The target is a phage lipoprotein from Paenibacillaceae: MGKKTLQFIVTLGLLGSLLAGCSSGNNGSNEEIKQLKQEIAALKEENEKLKQANGPESEEHEAAEKEALAEEPEQTPEPDSGLAAELNKAVTIADFAEFTVTGTKFAKIVKPSKPGTFYTYYEAKEPDTTYLAITIKLKSLLESGKSADRFADVTVKYNDKYEYNTFSTIEDQGGADFTYTNITSIEPLKTATLLYLAEVPTEVETGTSPLKAVISMNDKEYELIIR

The starting binder is a nanobody of 118 residues: QVQLVEYGGGSVQAGGYLRLSCVASGSSISGYLMGWYRQAPGKERELVASINYFLITNYADSVKGRFTISRDNAKNTVYLQMNSLKPEDTAVYYCAAKHALSTDKVYWGQGTQVTVSS

The two are predicted to dock like this:
Amino acid sequence: MGKKTLQFIVTLGLLGSLLAGCSSGNNGSNEEIKQLKQEIAALKEENEKLKQANGPESEEHEAAEKEALAEEPEQTPEPDSGLAAELNKAVTIADFAEFTVTGTKFAKIVKPSKPGTFYTYYEAKEPDTTYLAITIKLKSLLESGKSADRFADVTVKYNDKYEYNTFSTIEDQGGADFTYTNITSIEPLKTATLLYLAEVPTEVETGTSPLKAVISMNDKEYELIIR
Amino acid sequence: QVQLVEYGGGSVQAGGYLRLSCVASGSSISGYLMGWYRQAPGKERELVASINYFLITNYADSVKGRFTISRDNAKNTVYLQMNSLKPEDTAVYYCAAKHALSTDKVYWGQGTQVTVSS
């Protein structure tokens, strides 16, 4: 029996400082966040023990890890917000990425754009739900590869009141299948097709209330008006 | 490259059960989308069930609630538990594999016959 729990409204208020890129694209509850913080603390302690035991041959990993752990984000103002994204209009974030929202679509079953013989697809399992799929064509402007799941976070806001998280997937070359954003790197100057999927009540598709996506990328927030 | 061999086919009466196994060799299946297809005589091969890298499953409508796909990456094996079998489930069942990070190449087993008599 495959009972899936849907979490449509979870806003955790923890940004980037503890766990970027939670697996499977779902935001966890406060209890899940506490468990993740405990795991991070345990891993930090284990790493310190390993550094004491391993000596110099782990210096390269230690230096990178220390830099990541010790380097807090600069204390910058809140991310820029109120920026607009428009369907089929490119947005450039200097030295980071160029992105274009190429589609928004409701579908009970989300398939790759040119499905092959055997492919991954995503079906909304609950009877009164559907997927809202937001397609983003993204070109990396970085000097090194970056995991596809680390470019953006996307949320859906319905009626300026209800918020739905997305999870991401990525089309393979040619659009025949989906693969996974957490194991796929987007290399410098390469373009990928990303999909951000929110499972939402059917009312979100059939109703007339305002609907938008909030795209968070490189400390900037862009609003895409869907309806 | 991965090679797939199906086991567990056979003949049963309607209402019975079978468990199919697909044993992989040549590569670990941990990075693969895995699935079961079936083909009855004179019909197109159809997807029965799939299970991806994150254990997300999909089922054909005709088998939902009766069939369960699972994987054991340590044994390099995918299973199809088939309960409440019906005569229309009679087909050759094929295991399929596609790597999550590679091209459109799909690897197929040679198939195992399932026959459900009324």
């Amino acid at each position: 029996m495959g009972k899936k729990t849907l979490q449509f409204i979870v806003t955790l208020g923890l940004l980037g400082s503890l766990l970027a890129g939670c697996s499977s694209g779902n935001n966890g509850s406060n209890e899940e966040i506490k468990q993740l913080k405990q795991e991070i603390a345990a891993l930090k302690e284990e790493n310190e023990k390993l550094k004491q035991a391993n000596g110099p041959e782990s210096e390269e990993h230690e230096a990178a890890e220390k830099e990541a752990l010790a380097e807090e984000p600069e204390q910058t103002p809140e991310p820029d917000s109120g920026l607009a994204a428009e369907l089929n209009k490119a947005v450039t974030i200097a030295d980071f990425a160029e992105f274009t929202v190429t589609g928004t679509k409701f579908a009970k079953i989300v398939k790759p754009s040119k499905p092959g013989t055997f492919y991954t697809y995503y079906e909304a399992k609950e009877p009164d739900t559907t997927y809202l799929a937001i397609t983003i064509k993204l070109k990396s402007l970085l000097e090194s590869g970056k995991s596809a799941d680390r470019f953006a976070d996307v949320t859906v806001k319905y009626n300026d009141k209800y918020e739905y998280n997305t999870f991401s997937t990525i089309e393979d070359q040619g659009g025949a299948d989906f693969t996974y954003t957490n194991i796929t790197s987007i290399e410098p100057l390469k373009t990928a097709t990303l999909l951000y999927l929110a499972e939402v009540p059917t009312e979100v598709e059939t109703g007339t209330s305002p609907l938008k996506a909030v795209i968070s990328m490189n400390d900037k927030e862009y609003e895409l008006i869907i309806r | 490259q991965v090679q797939l061999v199906e086991y567990g086919g056979g003949s049963v009466q309607a209402g019975g059960y079978l468990r199919l196994s697909c044993v992989a060799s040549g590569s670990s299946i941990s990075g693969y989308l895995m699935g079961w297809y079936r083909q009855a005589p004179g019909k197109e091969r159809e997807l029965v069930a799939s299970i991806n890298y994150f254990l997300i499953t999909n089922y054909a409508d005709s088998v939902k609630g009766r069939f369960t796909i699972s994987r054991d990456n340590a044994k390099n094996t995918v299973y199809l538990q088939m309960n409440s079998l019906k005569p229309e489930d009679t087909a050759v069942y094929y295991c399929a594999a596609k790597h999550a990070l590679s091209t459109d190449k799909v690897y197929w087993g040679q198939g195992t016959q399932v026959t459900v008599s009324s």

Residues are numbered sequentially along each chain, with no antibody numbering scheme. All structures and binding effects described here are computed, not measured.

The site consists mainly of two stretches of the target, a loop from T117 to K125 and a strand-and-loop segment from D172 to T184. In the starting model, the binder's L33, Y37, S50, A96, K98 and V106 gather around target F118, while its N52, Y53, F54 and A100 meet target Y180. Binder K98 and K64 form salt bridges with target D177 and E123, respectively. Each variant is compared with the template, the best design so far, which at first is this starting nanobody.

What does proline do at position 103 of CDR3? T103P ranks far lower. The threonine has no steady contact with the target, yet the variant yields no reliable pose. Proline restricts the backbone and removes its amide hydrogen, so it may disturb the shape of the loop.

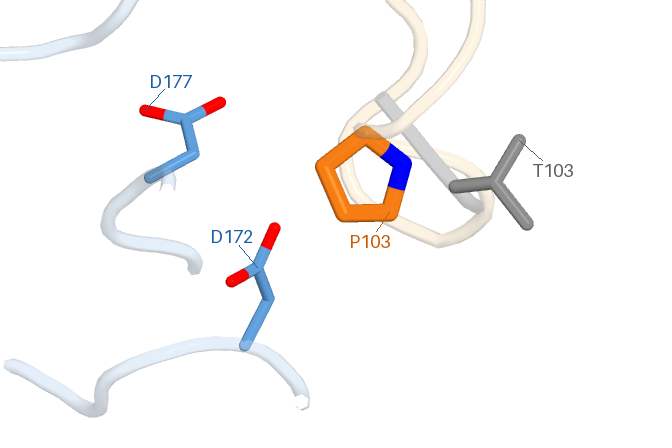
T103P on the template's pose near target D172 and D177, with the old side chain gray, the new one orange and target residues blue. Throughout, dashed lines are the polar contacts of just the one model drawn; the text goes by what most predictions agree on, which may be fewer bonds.

Can arginine replace asparagine at 58 in CDR2? N58R is predicted to impair binding severely. The asparagine packs against target Y121 and hydrogen bonds to its backbone and to target K125. Arginine gives no dependable pose, perhaps because it is too long for that fit and brings positive charge toward the lysine.

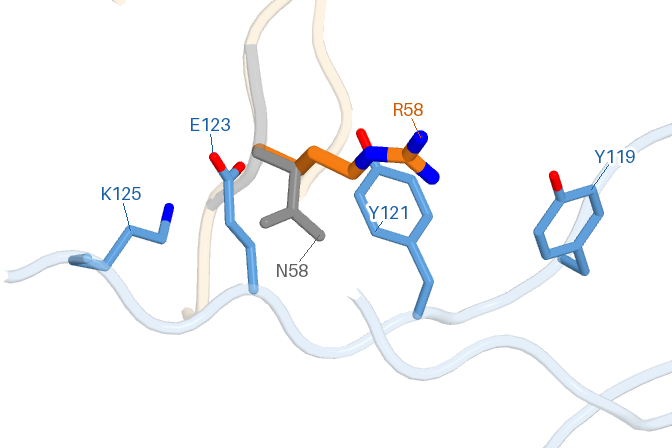
N58R on the template's pose, with target Y119, Y121, E123 and K125.

How do valine at 100 and glutamine at 101 fare in CDR3? A100V with L101Q is expected to enhance affinity greatly, and the pair enters the template. Valine keeps alanine's backbone hydrogen bond to target T179 and its packing on Y180. Glutamine lies against target I183 as leucine did, but adds a hydrogen bond to its backbone. The pose shifts, and binder V106 now also reaches target T117. The new bond plausibly helps, though this variant cannot divide the credit.

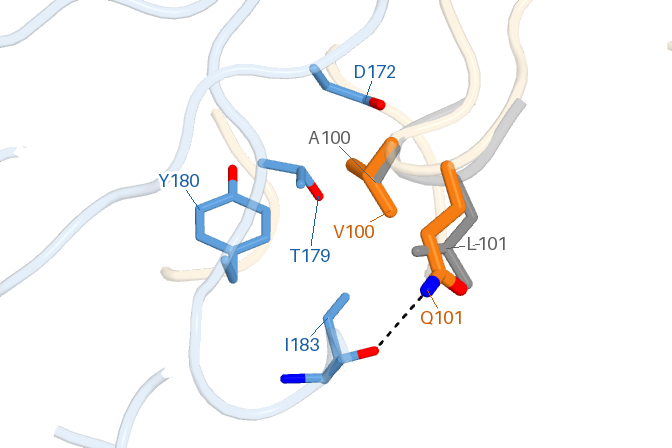
A100V and L101Q on the new pose, with target D172, T179, Y180 and I183.

What about leucine at 59 together with histidine at 106? The calculation strongly disfavors Y59L with V106H, and no convincing pose emerges. Y59 in CDR2 only grazes target Y121, whereas V106 in CDR3 rests on target T117 and F118. A larger, more polar histidine may fit poorly there, but either substitution could be responsible.

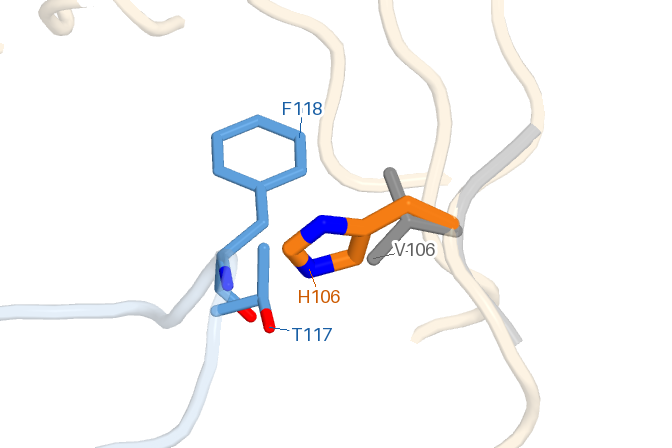
V106H on the template's pose, beside target T117 and F118.

What happens when position 55 in CDR2 loses its side chain? L55G ranks higher and is carried forward. Neither residue makes a lasting contact with the target, so the contacts do not explain the gain. The pose shifts, and the loop may simply settle more easily without a bulky hydrophobic group.

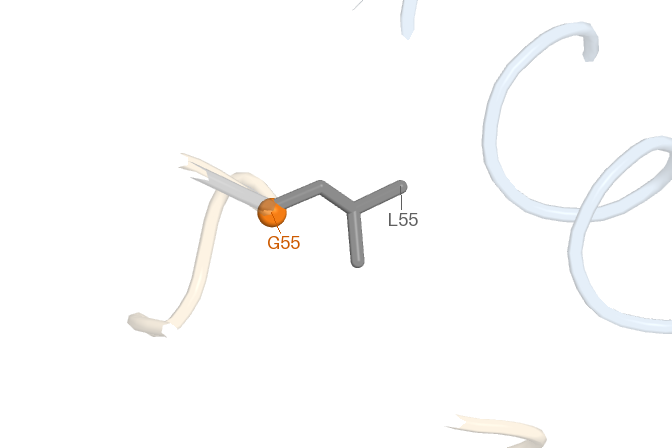
L55G on the new pose, with no target residue close enough to be drawn.

Would serine suit position 52 of CDR2? N52S is expected to reduce affinity. In the current template, the asparagine only brushes target T120, Y122 and Y180. The shorter serine brushes just Y180, in a shifted pose. Such faint contacts are a thin explanation, and the asparagine may also help shape its own loop.

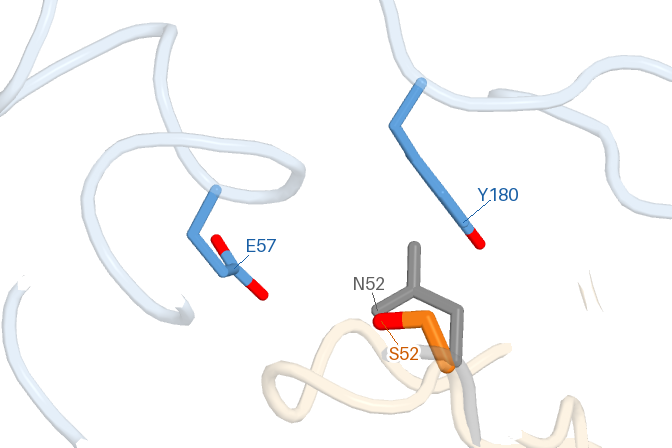
N52S on the new pose, with target E57 and Y180.

How does isoleucine at 54 combine with serine at 103? F54I with T103S is predicted to impair binding. F54 packs on target Y180, while isoleucine finds no steady partner. The backbone of T103, which by now hydrogen bonds to target Q173, loses that bond with serine as the pose shifts. Either loss could account for the result.

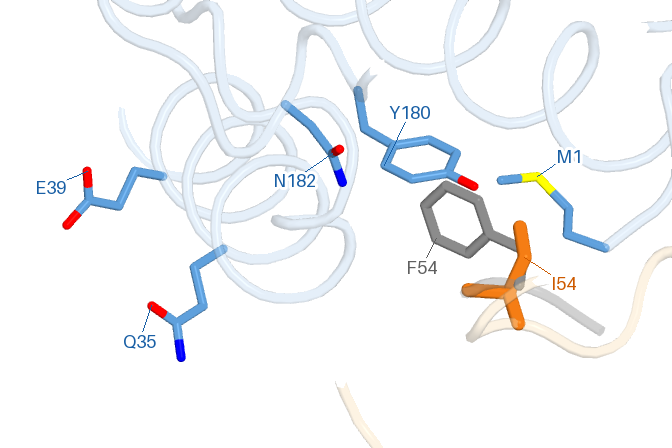
F54I, with target Y180 and N182 as well as M1, Q35 and E39.

Back at position 55, how does serine compare with glycine? G55S is favored by the calculation and becomes the template. Serine has no steady target contact either. As the pose moves, binder L47 leaves target Y121, and binder D61 moves away from the like charge of target E123. Less repulsion may contribute. With serine ahead of glycine and glycine ahead of leucine, the position seems to prefer a small polar residue.

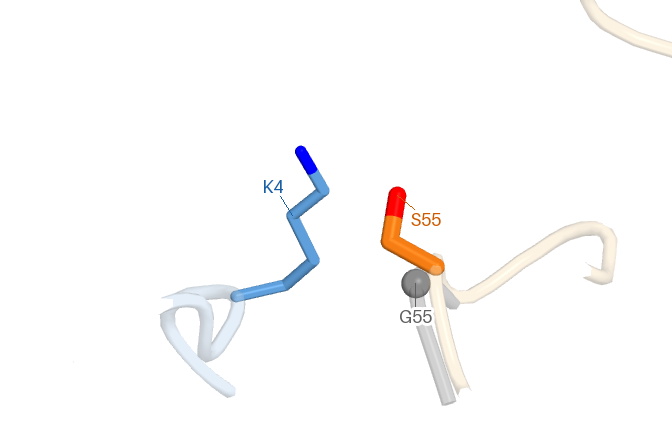
G55S, with target K4.

What if position 101 returns to leucine while V100 stays? Q101L ranks lower. Leucine still packs on target I183, but its side chain cannot hydrogen bond to that residue's backbone. The pose shifts and binder L47 regains target Y121, without making up the difference. This variant isolates glutamine's benefit and suggests that its amide matters even beside a hydrophobic residue.

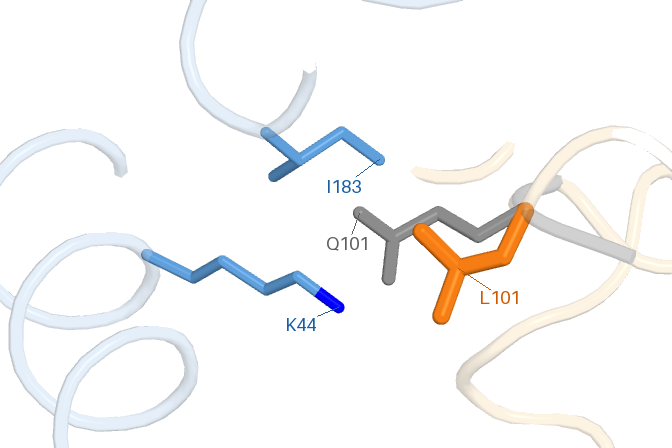
Q101L on the new pose, with target I183 and K44.

How does CDR2 respond to phenylalanine at both 53 and 56? Y53F with I56F is predicted to be very damaging. Position 53 loses its hydroxyl but still packs on target Y180. I56 lightly touches target Y122 and K125, whereas F56 lies against target N26 and G28, outside the site. The shifted pose also returns binder D61 to the vicinity of target E123. Added bulk at 56 may be the cause, but the missing hydroxyl cannot be ruled out.

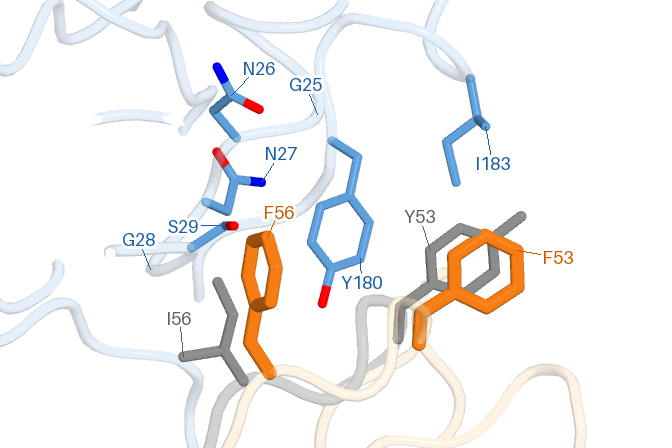
Y53F and I56F, with target Y180, I183 and the stretch from G25 to S29.

What comes of arginine at 54 alongside leucine at 59? F54R with Y59L ranks far lower and has no trustworthy pose. It trades the ring that packs on target Y180 for a flexible, charged chain, and removes the tyrosine that grazes target Y121. Both variants containing Y59L fare badly, so that tyrosine may matter more than its contact suggests, but it is never changed alone.

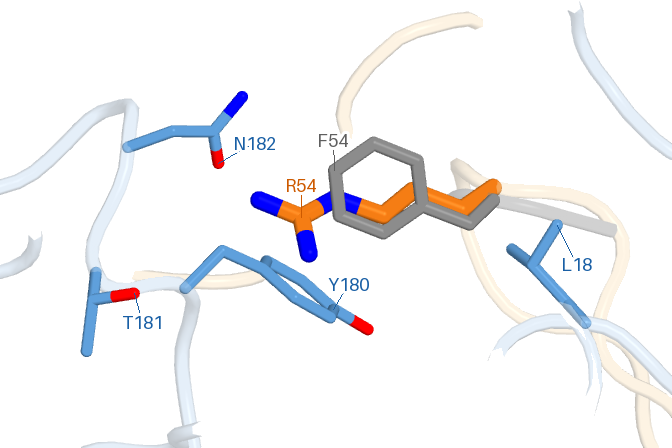
F54R on the template's pose, with target Y180, T181, N182 and L18.

How do proline and valine behave at the base of CDR3? A96P with A97V is expected to reduce affinity sharply. Position 96 still packs on target F118, and 97 still skims it. Elsewhere, binder S50 loses F118 and V106 loses target T117, although L47 regains target Y121. The bulkier, more constrained pair may distort the surface that holds F118.

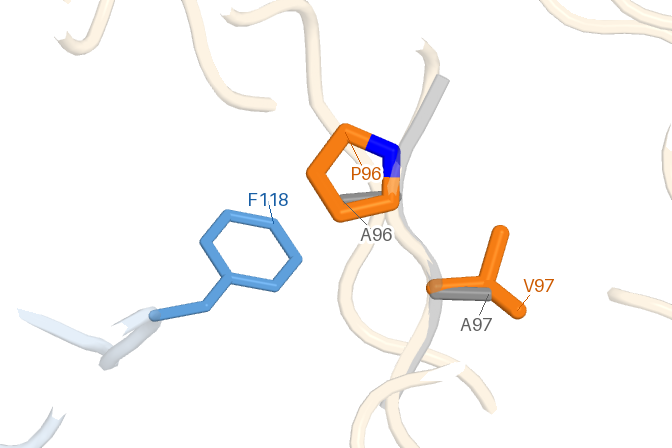
A96P and A97V on the new pose, beside target F118.

And leucine at both 54 and 101? F54L with Q101L is strongly disfavored by the calculation. L54 leaves target Y180 and only grazes target L19. L101 packs on target I183 and N47 but lacks the backbone hydrogen bond. In the shifted pose, binder S50 loses target F118, and K98 and S102 lose their bonds to target Q173. New contacts from binder L47, N52 and Y53 do not compensate. The drop exceeds that of Q101L alone, which points to a cost for losing the ring at 54.

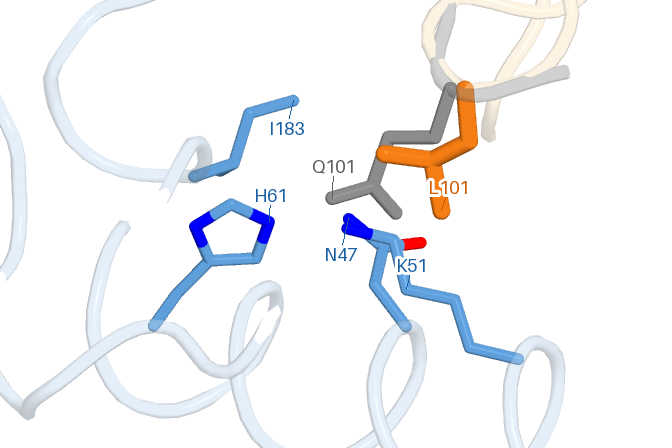
Q101L on the new pose, with target I183, N47, K51 and H61.

Is isoleucine interchangeable with leucine at 33 in CDR1? L33I is predicted to impair binding severely. Leucine packs on target F118 and Y119, and its isomer gives no reliable pose. Isoleucine branches closer to the backbone, so shape probably matters here as well as hydrophobicity.

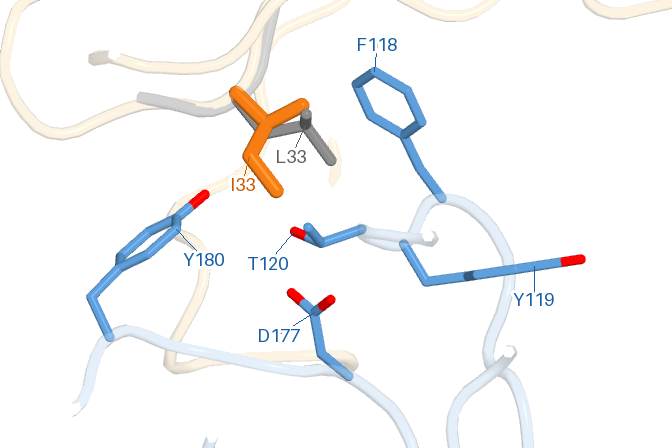
L33I on the template's pose, with target F118, Y119, T120, D177 and Y180.

The best design overall is the template established by G55S. It differs from the start by L55S, A100V and L101Q, ranks far higher, and has a confidently predicted interface: QVQLVEYGGGSVQAGGYLRLSCVASGSSISGYLMGWYRQAPGKERELVASINYFSITNYADSVKGRFTISRDNAKNTVYLQMNSLKPEDTAVYYCAAKHVQSTDKVYWGQGTQVTVSS

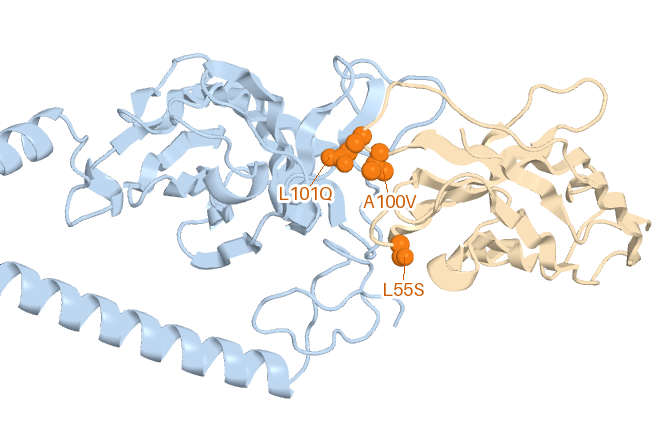
The final complex, with the target pale blue, the binder pale orange and the side chains that differ from the start as orange spheres.

For this target, the predictions favor a close fit around F118, supplied by the binder's L33, Y37, S50, A96, K98 and V106. Target Y180 is met by the binder's aromatic Y53 and F54 and by V100, whose own contribution is never isolated. On the binder's polar side, the models favor asparagine at 58 and glutamine at 101, whose amides can bond to the target backbone at Y121 and I183. They also retain lysines at 98 and 64 opposite target D177 and E123, though neither lysine is varied. Away from steady contact, they prefer asparagine at binder position 52 and a small serine at 55.

The predictions argue against isoleucine at binder position 33, arginine at 58, proline at 103 and loss of the ring at 54. Y53F, I56F, Y59L, A96P, A97V, T103S and V106H also call for caution, although each is disfavored only as part of a pair.